# Design review: a nanobody against a DUF4391 protein

The target was a DUF4391 domain-containing protein from Clostridiaceae.

Target sequence: MFNLPPDYEVNKKFDIKMFTTSQLTPKEKKYFKDNVVQIELKYQITGEDIASFIDEEHNCQAIMFFEVEVKDLKSAKTIGEIIQRVVKPLVVIRFFDFKGMERYCFAYKRLNKLDNTQIVIDEIIFTPISSIFLQNETKELISKYLDFDEVKNKVNKLFFYYEMFSKAAVISNRAYFFGYRGVLSSNIFYDLDTMKLLTRLFREIEGFEREKSIANTTAEKAQINMKIKNTIDKINKLTE

Starting nanobody, numbered sequentially along the chain: EVQLVESGGGLVQAGGSLRLSCVASGIILSSFWTAWYRQPPGNERDWVATILSGSTAYADSVKGRFTVSRDNAKNTLYLQMNSLEPEDTATYYCWDMLNIIWGQGTLVTVSS

In silico complex, binder last:
């Protein structure tokens, strides 16, 4: 998992009920219990080699790397949103199922200004479903750009995590533009505001794709495609 | 150094109450995922209760009888145990997920 240093290994399995806290609805608790087979904390980045980041909206003293076995990866989006909401530290989740398929979940989240014990998820990304055992492009790109030594921004845990998050967003959206390897290799990952803008632009593309899926005419689809192209042009400008 | 120190255990009659404390040093509890576990005599450690991002969760065997809470000013986690039963007899441990450490435990004995 990301060739993380062995010193960060934890390998601790958790009772699934630990995650069904009082902030979940009865429907969410049932869904979680029905679909989750196992939850294990594999790695945890702690200490100050990568500095903690604490301000009004962030308390980033750890980055936690979970493996979550689900009955079916179709549940991963709901289960990932629950885990990201109930676990205050920064979390990366590797979902897998018995069919040998996987996907990763990352979340850009902050503390609620009115109640600092609660999490607000600003952005969440799920990588494409890919094979654990067979070679594939998603697996190649994750290894090349998200491995521990390939994440270059080690100023603090927030910036380290957002580099991973932003690169995962590029990998997940690579079908929209040819320049994605140039973006992944660029220096935009040293600037938090640029990384936030990048992920917002991908959220816009996702929104336009949803609009296109319900559009009724070729003319409507063409107009939406132009909006997507303009958004891609903005992404390419970030790397100039 | 990070330390967790449990206290408040003792001998109590069935139906009675105890409050356990876990004092943390070297960390700020309000920033951590913390839990209570217990180890009954001759058995494995069992999960009891959790505070996670301001929310609580409980094992079925203690729900409605036990309450987990914390005092940020004292950097202390509490377990209020009411309506105690002989089956609650165990060594109770505080656990901190961030530093992956245990306290030394505090023994609770519930007599019939």
């Amino acid at each position: 998992m990301f060739n993380l240093p062995p010193d960060y290994e934890v390998n601790k399995k958790f009772d699934i009920k630990m995650f069904t806290t009082s902030q979940l609805t009865p429907k969410e608790k049932k869904y979680f219990k029905d679909n989750v087979v196992q939850i294990e904390l594999k790695y945890q980045i702690t200490g100050e080699d990568i500095a903690s980041f604490i301000d009004e909206e962030h308390n980033c003293q750890a980055i936690m790397f979970f493996e979550v076995e689900v009955k079916d990866l179709k549940s991963a989006k709901t289960i990932g949103e629950i885990i990201q909401r109930v676990v205050k530290p920064l979390v990366v989740i590797r979902f897998f199922d018995f069919k040998g398929m996987e996907r990763y979940c990352f979340a850009y989240k902050r503390l609620n200004k009115l109640d600092n014990t609660q999490i607000v998820i600003d952005e969440i990304i799920f990588t494409p479903i890919s094979s654990i055992f067979l070679q594939n492009e998603t697996k190649e790109l994750i290894s090349k750009y998200l491995d521990f030594d390939e994440v270059k921004n080690k100023v603090n845990k927030l910036f380290f995590y957002y580099e991973m998050f932003s690169k995962a967003a590029v990998i997940s959206n690579r079908a929209y533009f040819f320049g994605y390897r140039g973006v992944l290799s660029s220096n935009i990952f040293y600037d938090l505001d640029t990384m936030k803008l990048l992920t917002r632009l991908f959220r816009e593309i996702e929104g336009f794709e949803r609009e296109k899926s319900i559009a009724n005419t070729t003319a409507e689809k063409a107009q939406i495609n132009m909006k997507i192209k303009n958004t891609i042009d903005k992404i390419n400008k970030l790397t100039e | 150094e990070v330390q967790l120190v449990e206290s408040g255990g003792g001998l109590v009659q069935a139906g009675g109450s105890l409050r356990l404390s876990c004092v943390a040093s070297g960390i700020i509890l309000s920033s951590f995922w913390t839990a209570w576990y217990r180890q009954p005599p001759g058995n494995e450690r069992d999960w009891v209760a959790t505070i996670l991002s301001g929310s609580t969760a409980y094992a079925d065997s203690v729900k409605g009888r036990f309450t987990v809470s914390r005092d940020n000013a004292k950097n202390t986690l509490y377990l209020q145990m009411n309506s105690l039963e002989p089956e609650d007899t165990a060594t109770y441990y505080c656990w901190d997920m961030l530093n992956i450490i245990w306290g030394q435990g505090t023994l609770v004995t519930v007599s019939s």

All structures and effects on binding described here were computed by a predictive model, not measured.

## The CDR2 and CDR3 loops

The first variant combined the binder changes Leu52→Ile in CDR2 and Leu98→Thr in CDR3, and predicted affinity fell. In the starting design, Leu52 lay against target Thr21 and Val86, while Leu98 rested on target Gln61 and hydrogen-bonded through its backbone to target Gln44. Both replacements branch close to the backbone and may have fitted these sites less well. The model could not place the variant reliably, however, and neither change was tested alone.

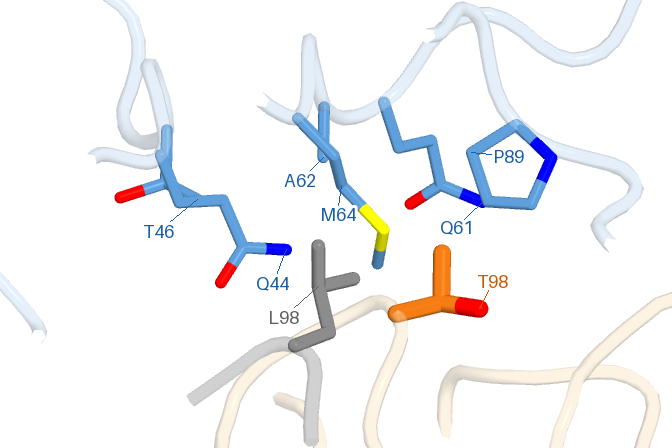
Leu98→Thr near target Gln44, Gln61 and Met64, with the old side chain in gray, the new one in orange and target residues in blue. Dashes in these pictures mark polar contacts in a single prediction; some don't hold up in repeat predictions, and the text doesn't count them.

Ser53→Trp, in CDR2, was predicted to be damaging relative to the starting design. The small serine had hydrogen-bonded to the backbone of target Val86 and Lys88. Tryptophan lacks that hydroxyl and needs far more room, so lost bonding or crowding was a plausible cause, although there was no dependable bound structure to confirm either.

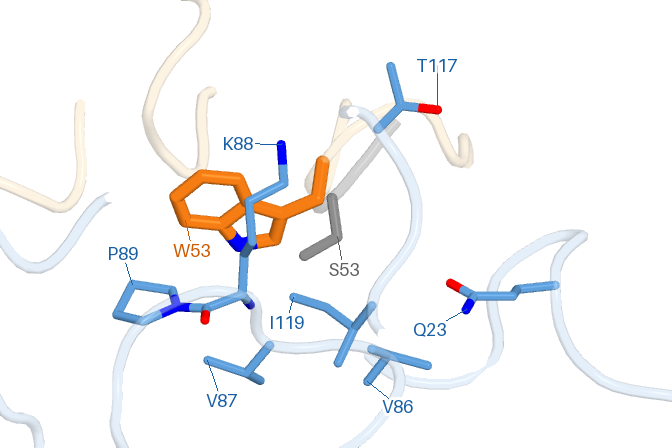
Ser53→Trp beside target Gln23, Val86, Lys88 and Thr117.

Ser30→Lys in CDR1, together with Leu98→Val, was predicted to be tolerated, with no clear gain, and the starting design was kept. Ser30 had made no consistent contact with the target. Valine kept position 98 nonpolar near target Gln61, which may have been enough, but the variant's binding geometry was uncertain and contacts could not explain the result.

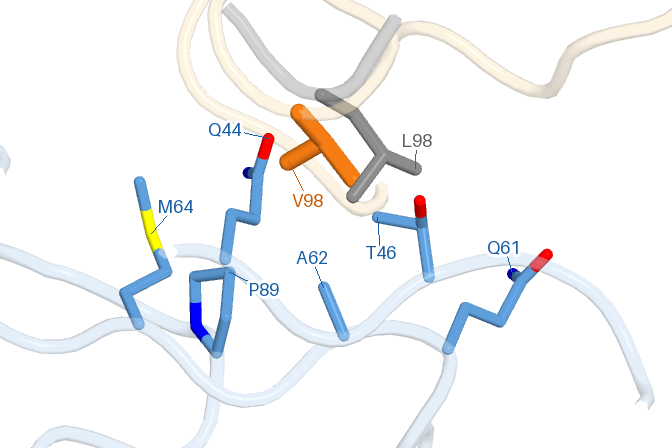
Leu98→Val among target Gln44, Gln61, Met64 and Pro89.

With Leu98→Gln alone, the nanobody was less likely to bind than the starting design, by the model. Leu98 had bonded to target Gln44 through its backbone, which glutamine could in principle also do. The loss therefore probably came from putting a polar amide where leucine had lain against target Gln61. This fitted the threonine and valine variants, though again no reliable complex emerged.

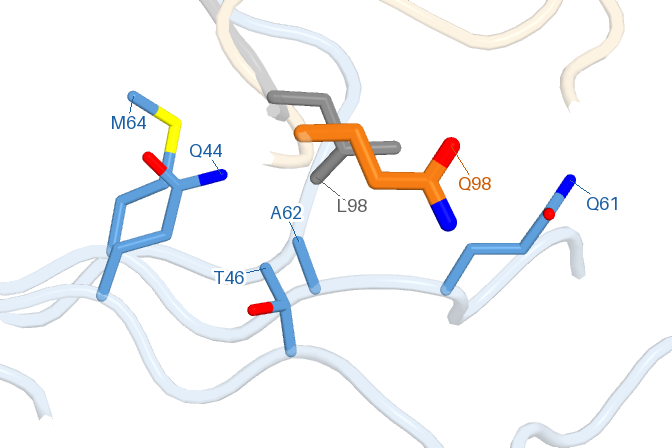
Leu98→Gln with target Gln44, Thr46, Gln61 and Met64.

Pairing Ser30→Thr with Ala57→Pro in CDR2 made predicted affinity fall, leaving the starting sequence as the best design so far. Ala57 had sat against target Met18 and Thr21, and its neighbor Thr56 had formed a backbone-to-backbone hydrogen bond with target Ser22. Proline restricts the backbone and might have disturbed that pairing. The model did not settle on a placement, and a contribution from Thr30 could not be excluded.

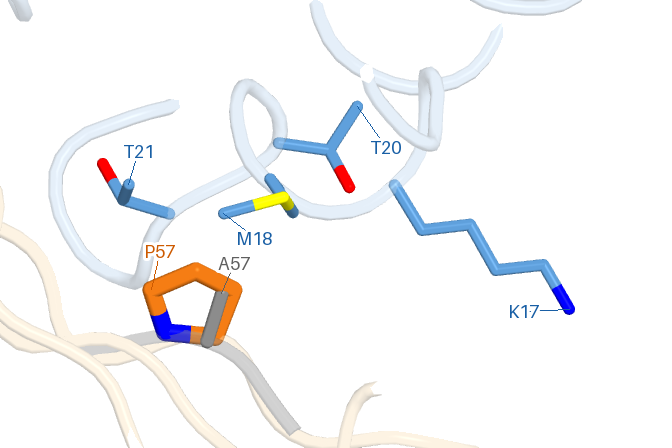
Ala57→Pro near target Met18 and Thr21, with the variant laid onto the earlier design's pose.

Ile100→Leu, in CDR3, was predicted to be advantageous. Isoleucine had touched only Val10, in a target loop. Leucine kept that contact and also reached Gln44 on a target strand. The two side chains have the same size and similar hydrophobicity, so the gain probably came from shape, with leucine's branch sitting farther from the backbone. This variant became the best design so far.

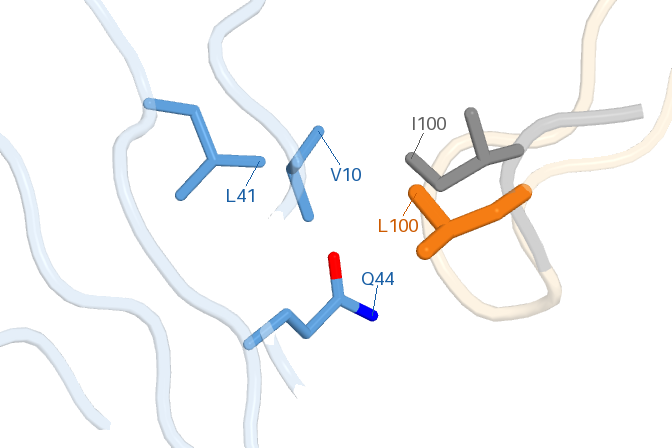
Ile100→Leu beside target Val10, Leu41 and Gln44.

On that background, Ser53→Asn and Ser55→Gly were made together in CDR2, and predicted affinity rose sharply. Ser53 had bonded to the backbone of target Val86 and Lys88. Asn53 instead bonded to the backbone of target Thr117, lay against Lys88, Thr117 and Ile119, and used its own backbone to bond to target Gln23. Ser55 had touched target Thr21 and hydrogen-bonded to Gln23, whereas Gly55 only grazed that loop.

Glycine takes up little space and permits turns that other residues resist, so it may have let CDR2 settle more comfortably. This variant could not separate the two changes, and both were carried forward.

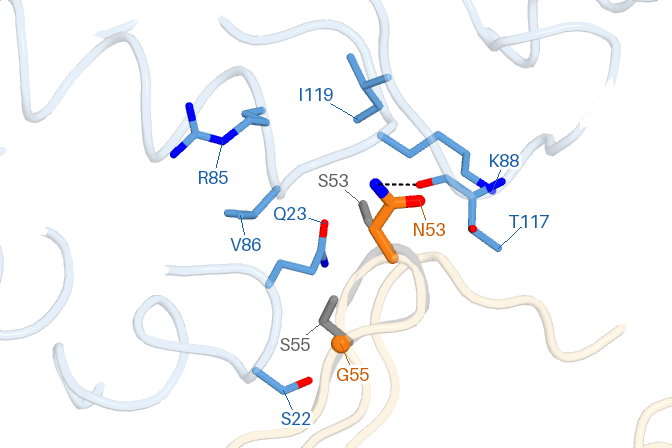
Ser53→Asn and Ser55→Gly with target Gln23, Val86, Lys88, Thr117 and Ile119.

## The hydrophobic center and its rim

Leu52→Thr with Met97→Leu in CDR3 was predicted to be strongly damaging. In the best design so far, Leu52 contacted target Phe19, Thr21, Val86 and Val87, but the shorter threonine only brushed Thr21 and Val86. Leu97 kept methionine's contacts with target Phe14 and Met64 while losing Leu41.

Elsewhere, binder Trp33 lost target Phe66, binder Thr50 lost target Met18, and the Asn53 backbone no longer bonded to target Gln23. This suggested a general loosening of the interface, which could not be assigned to either change alone. Neither was kept.

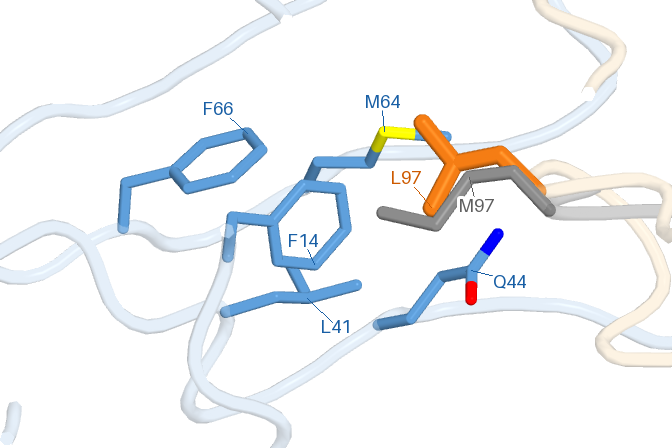
Met97→Leu among target Phe14, Leu41, Met64 and Phe66.

A variant carrying Asn53→Ser, Gly55→Ser and Leu100→Ser was far less likely to bind, by the model, and was dropped. It restored the original CDR2 and put a small polar residue where leucine had covered target Val10 and Gln44. Undoing the earlier CDR2 gain and removing nonpolar surface from CDR3 could both have contributed, but the complex was too uncertain for new contacts to be read.

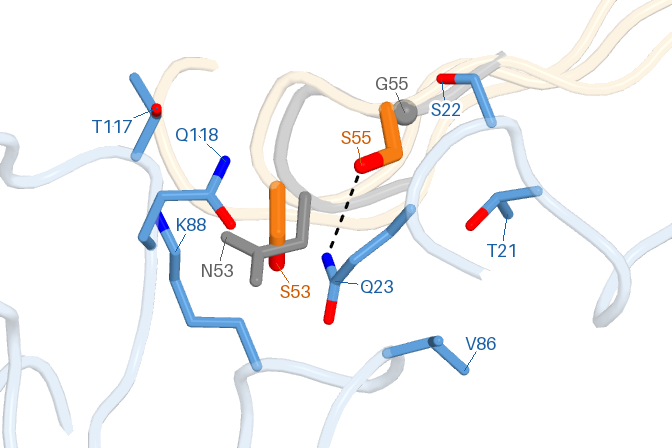
Asn53→Ser and Gly55→Ser near target Thr21, Gln23, Lys88 and Thr117.

Ser31→Gly and Phe32→Val in CDR1 came with Leu100→Ala, and predicted affinity fell steeply. Ser31 had hydrogen-bonded to target Lys88, and Phe32 had lain across Lys88 and Pro89. Gly31 made only glancing contact, and neither Val32 nor Ala100 held the target consistently. Binder Trp33 also lost target Phe66, and Leu52 lost target Phe19 and Val87.

New hydrogen bonds appeared, from the binder's Ser30 backbone to target Lys88 and from Asn53 to the backbone of target Arg85 and Ile119. They apparently could not make up for the lost packing, and the best design so far stood.

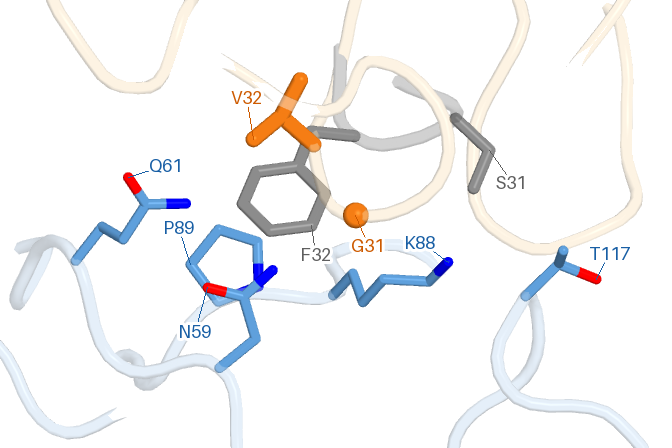
Phe32→Val and Ser31→Gly beside target Asn59, Lys88 and Pro89.

The combination of Phe32→Thr, Leu52→Glu and Asn53→Glu was predicted to be severely damaging and was not retained. Thr32 gave up the ring's contacts with target Lys88 and Pro89. Glu52 hydrogen-bonded to target Thr21 and still touched Val86, but no longer reached Phe19 or Val87. Glu53 lay against target Lys88 without a salt bridge and bonded to the backbone of Ile119, in place of the earlier bonds to Gln23 and Thr117.

Binder Trp33 gained target Val86 but lost Phe14 and Phe66, and Thr50 lost target Met18. Burying a charge at the largely nonpolar site around position 52 was one likely cost, although it was not isolated.

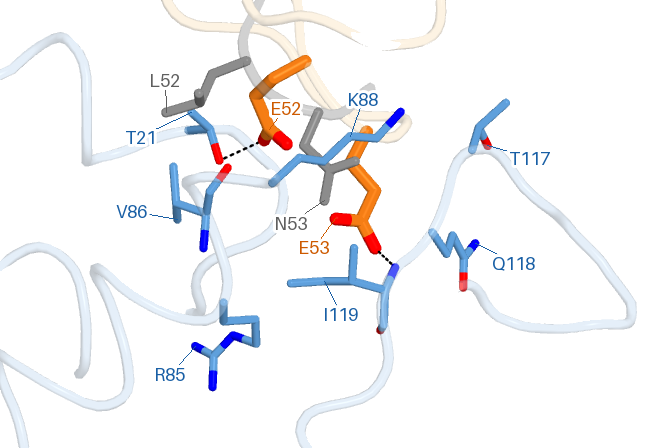
Asn53→Glu and Leu52→Glu with target Thr21, Val86, Lys88 and Ile119.

Thr34→Val in CDR1, Ala57→Ser and Met97→Gly together made the nanobody more likely to bind, by the model. Position 34 had no stable target contact before or after. Ser57 kept alanine's contacts with target Met18 and Thr21 and added a hydrogen bond to the backbone of Met18, in a target helix. Gly97 gave up methionine's packing against target Phe14, Leu41 and Met64, and only skimmed Gln44 and Met64.

Meanwhile, binder Trp33 gained target Met64 and framework Tyr37 gained target Met18, although Leu52 lost target Val87. The new hydrogen bond may have helped, or removing methionine may have made room for Trp33, but no single change could be credited. All three entered the best design so far.

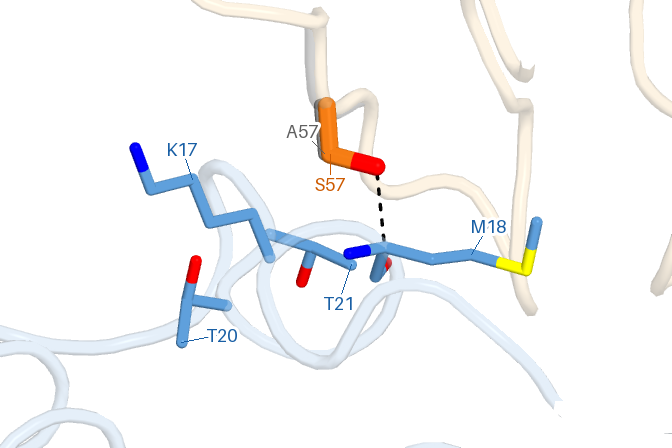
Ala57→Ser beside target Lys17, Met18, Thr20 and Thr21.

## The surface around target Gln23, Val86 and Lys88

Asn53→Ser, now made alone, left predicted affinity about the same. Serine kept the backbone hydrogen bond to target Gln23 and bonded to the backbone of target Val86 and Lys88 instead of Thr117. Binder Leu52 gained its own backbone bond to target Gln23 and regained Val87.

Either small polar residue therefore seemed able to find backbone partners here. This suggested that Gly55 had mattered more in the earlier CDR2 pair, though the background had changed since then. Asn53 was retained.

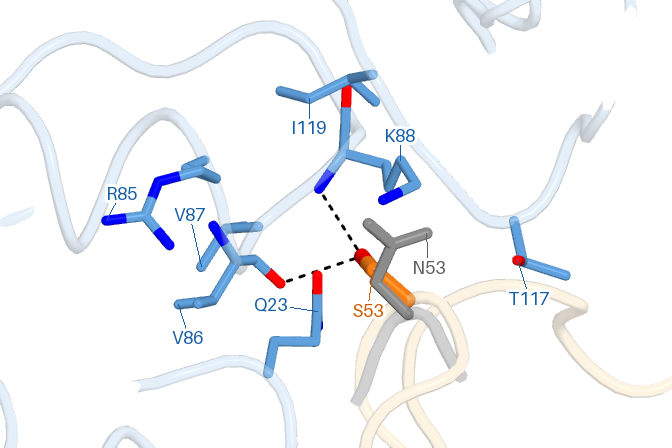
Asn53→Ser among target Gln23, Val86, Lys88 and Thr117.

When Phe32→Ile was combined with Gly55→Phe, predicted affinity fell. Ile32 still touched target Pro89 but not Lys88. Phe55 lay against target Gln23 and Thr117, while the Asn53 backbone lost its bond to Gln23. New hydrogen bonds from Asn53 to target Lys88 and from the Gly97 backbone to target Gln44 did not rescue the variant. Reduced coverage at position 32 or a displaced CDR2 turn could have been responsible, and neither change was kept.

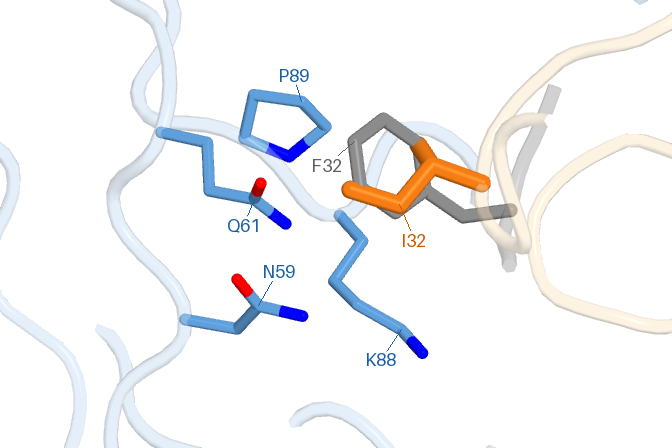
Phe32→Ile near target Asn59, Gln61, Lys88 and Pro89.

Leu52→Met was predicted to be tolerated, with no clear advantage. Methionine kept the contacts with target Phe19 and Val86 and exchanged Thr21 for Met18, while binder Tyr37 lost its contact with Met18. A flexible nonpolar side chain apparently filled this site about as well as leucine, which stayed in place.

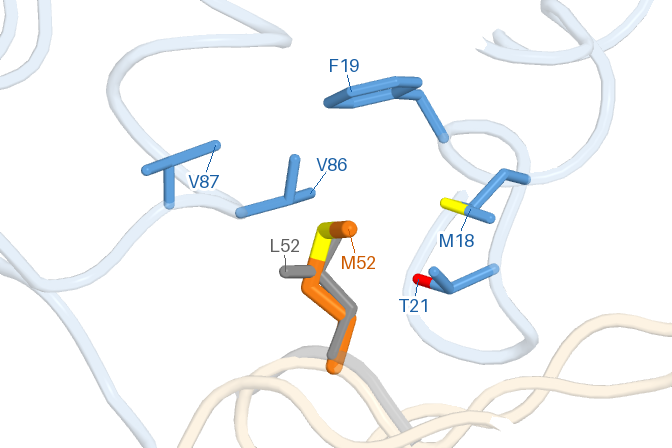
Leu52→Met with target Met18, Phe19, Thr21 and Val86.

## The whole interface

The best design overall carried Thr34→Val, Ser53→Asn, Ser55→Gly, Ala57→Ser, Met97→Gly and Ile100→Leu. By the model, it was far more likely to bind than the starting nanobody, and its interface was predicted with confidence.

Final sequence: EVQLVESGGGLVQAGGSLRLSCVASGIILSSFWVAWYRQPPGNERDWVATILNGGTSYADSVKGRFTVSRDNAKNTLYLQMNSLEPEDTATYYCWDGLNLIWGQGTLVTVSS

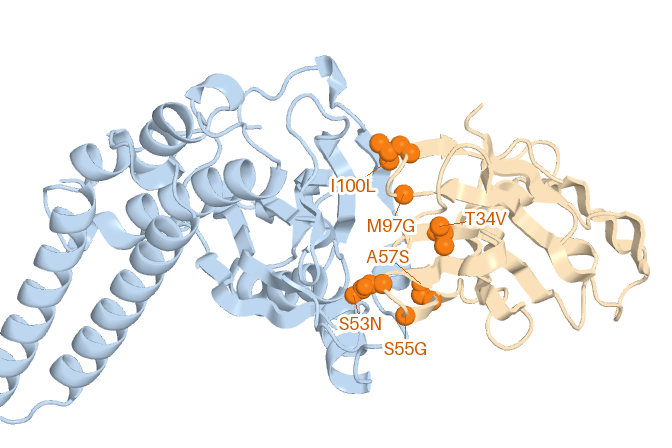
The final complex, with the target in pale blue, the binder in pale orange and the side chains that differ from the start as orange spheres.

The predictions favored a hydrophobic center surrounded by polar contacts. Binder Trp33 lay against target Phe14, Met18, Phe19, Met64 and Phe66, and Trp95 covered target Lys12 and Phe14. Binder Tyr37, Trp47 and Thr50 gathered around target Met18, Asp60 formed a salt bridge with target Lys17, and the Thr56 backbone paired with target Ser22. None of these binder positions was varied, so their importance rested on modelled contacts alone.

Among the varied positions, the model favored leucine or methionine at 52, leucine at 100 and a nonpolar residue at 98, with leucine better supported than valine. It also favored keeping Phe32 over target Lys88 and Pro89. The rest of CDR2 did best with small residues: asparagine or serine at 53 and serine at 57 to bond to the target backbone, and glycine at 55. A large side chain was not required at 97. The evidence for Phe32, Val34, Gly55, Ser57 and Gly97 came only from combined changes.

The predictions argued most directly against tryptophan at 53 and glutamine at 98, each tested alone. With less certainty, they disfavored smaller branched residues at 32, isoleucine or threonine at 52, glutamate at 52 or 53, phenylalanine at 55, proline at 57, threonine at 98, and alanine or serine at 100. In general, they favored extra hydrogen bonds only where the packing around binder Phe32, Trp33 and Leu52 was largely preserved.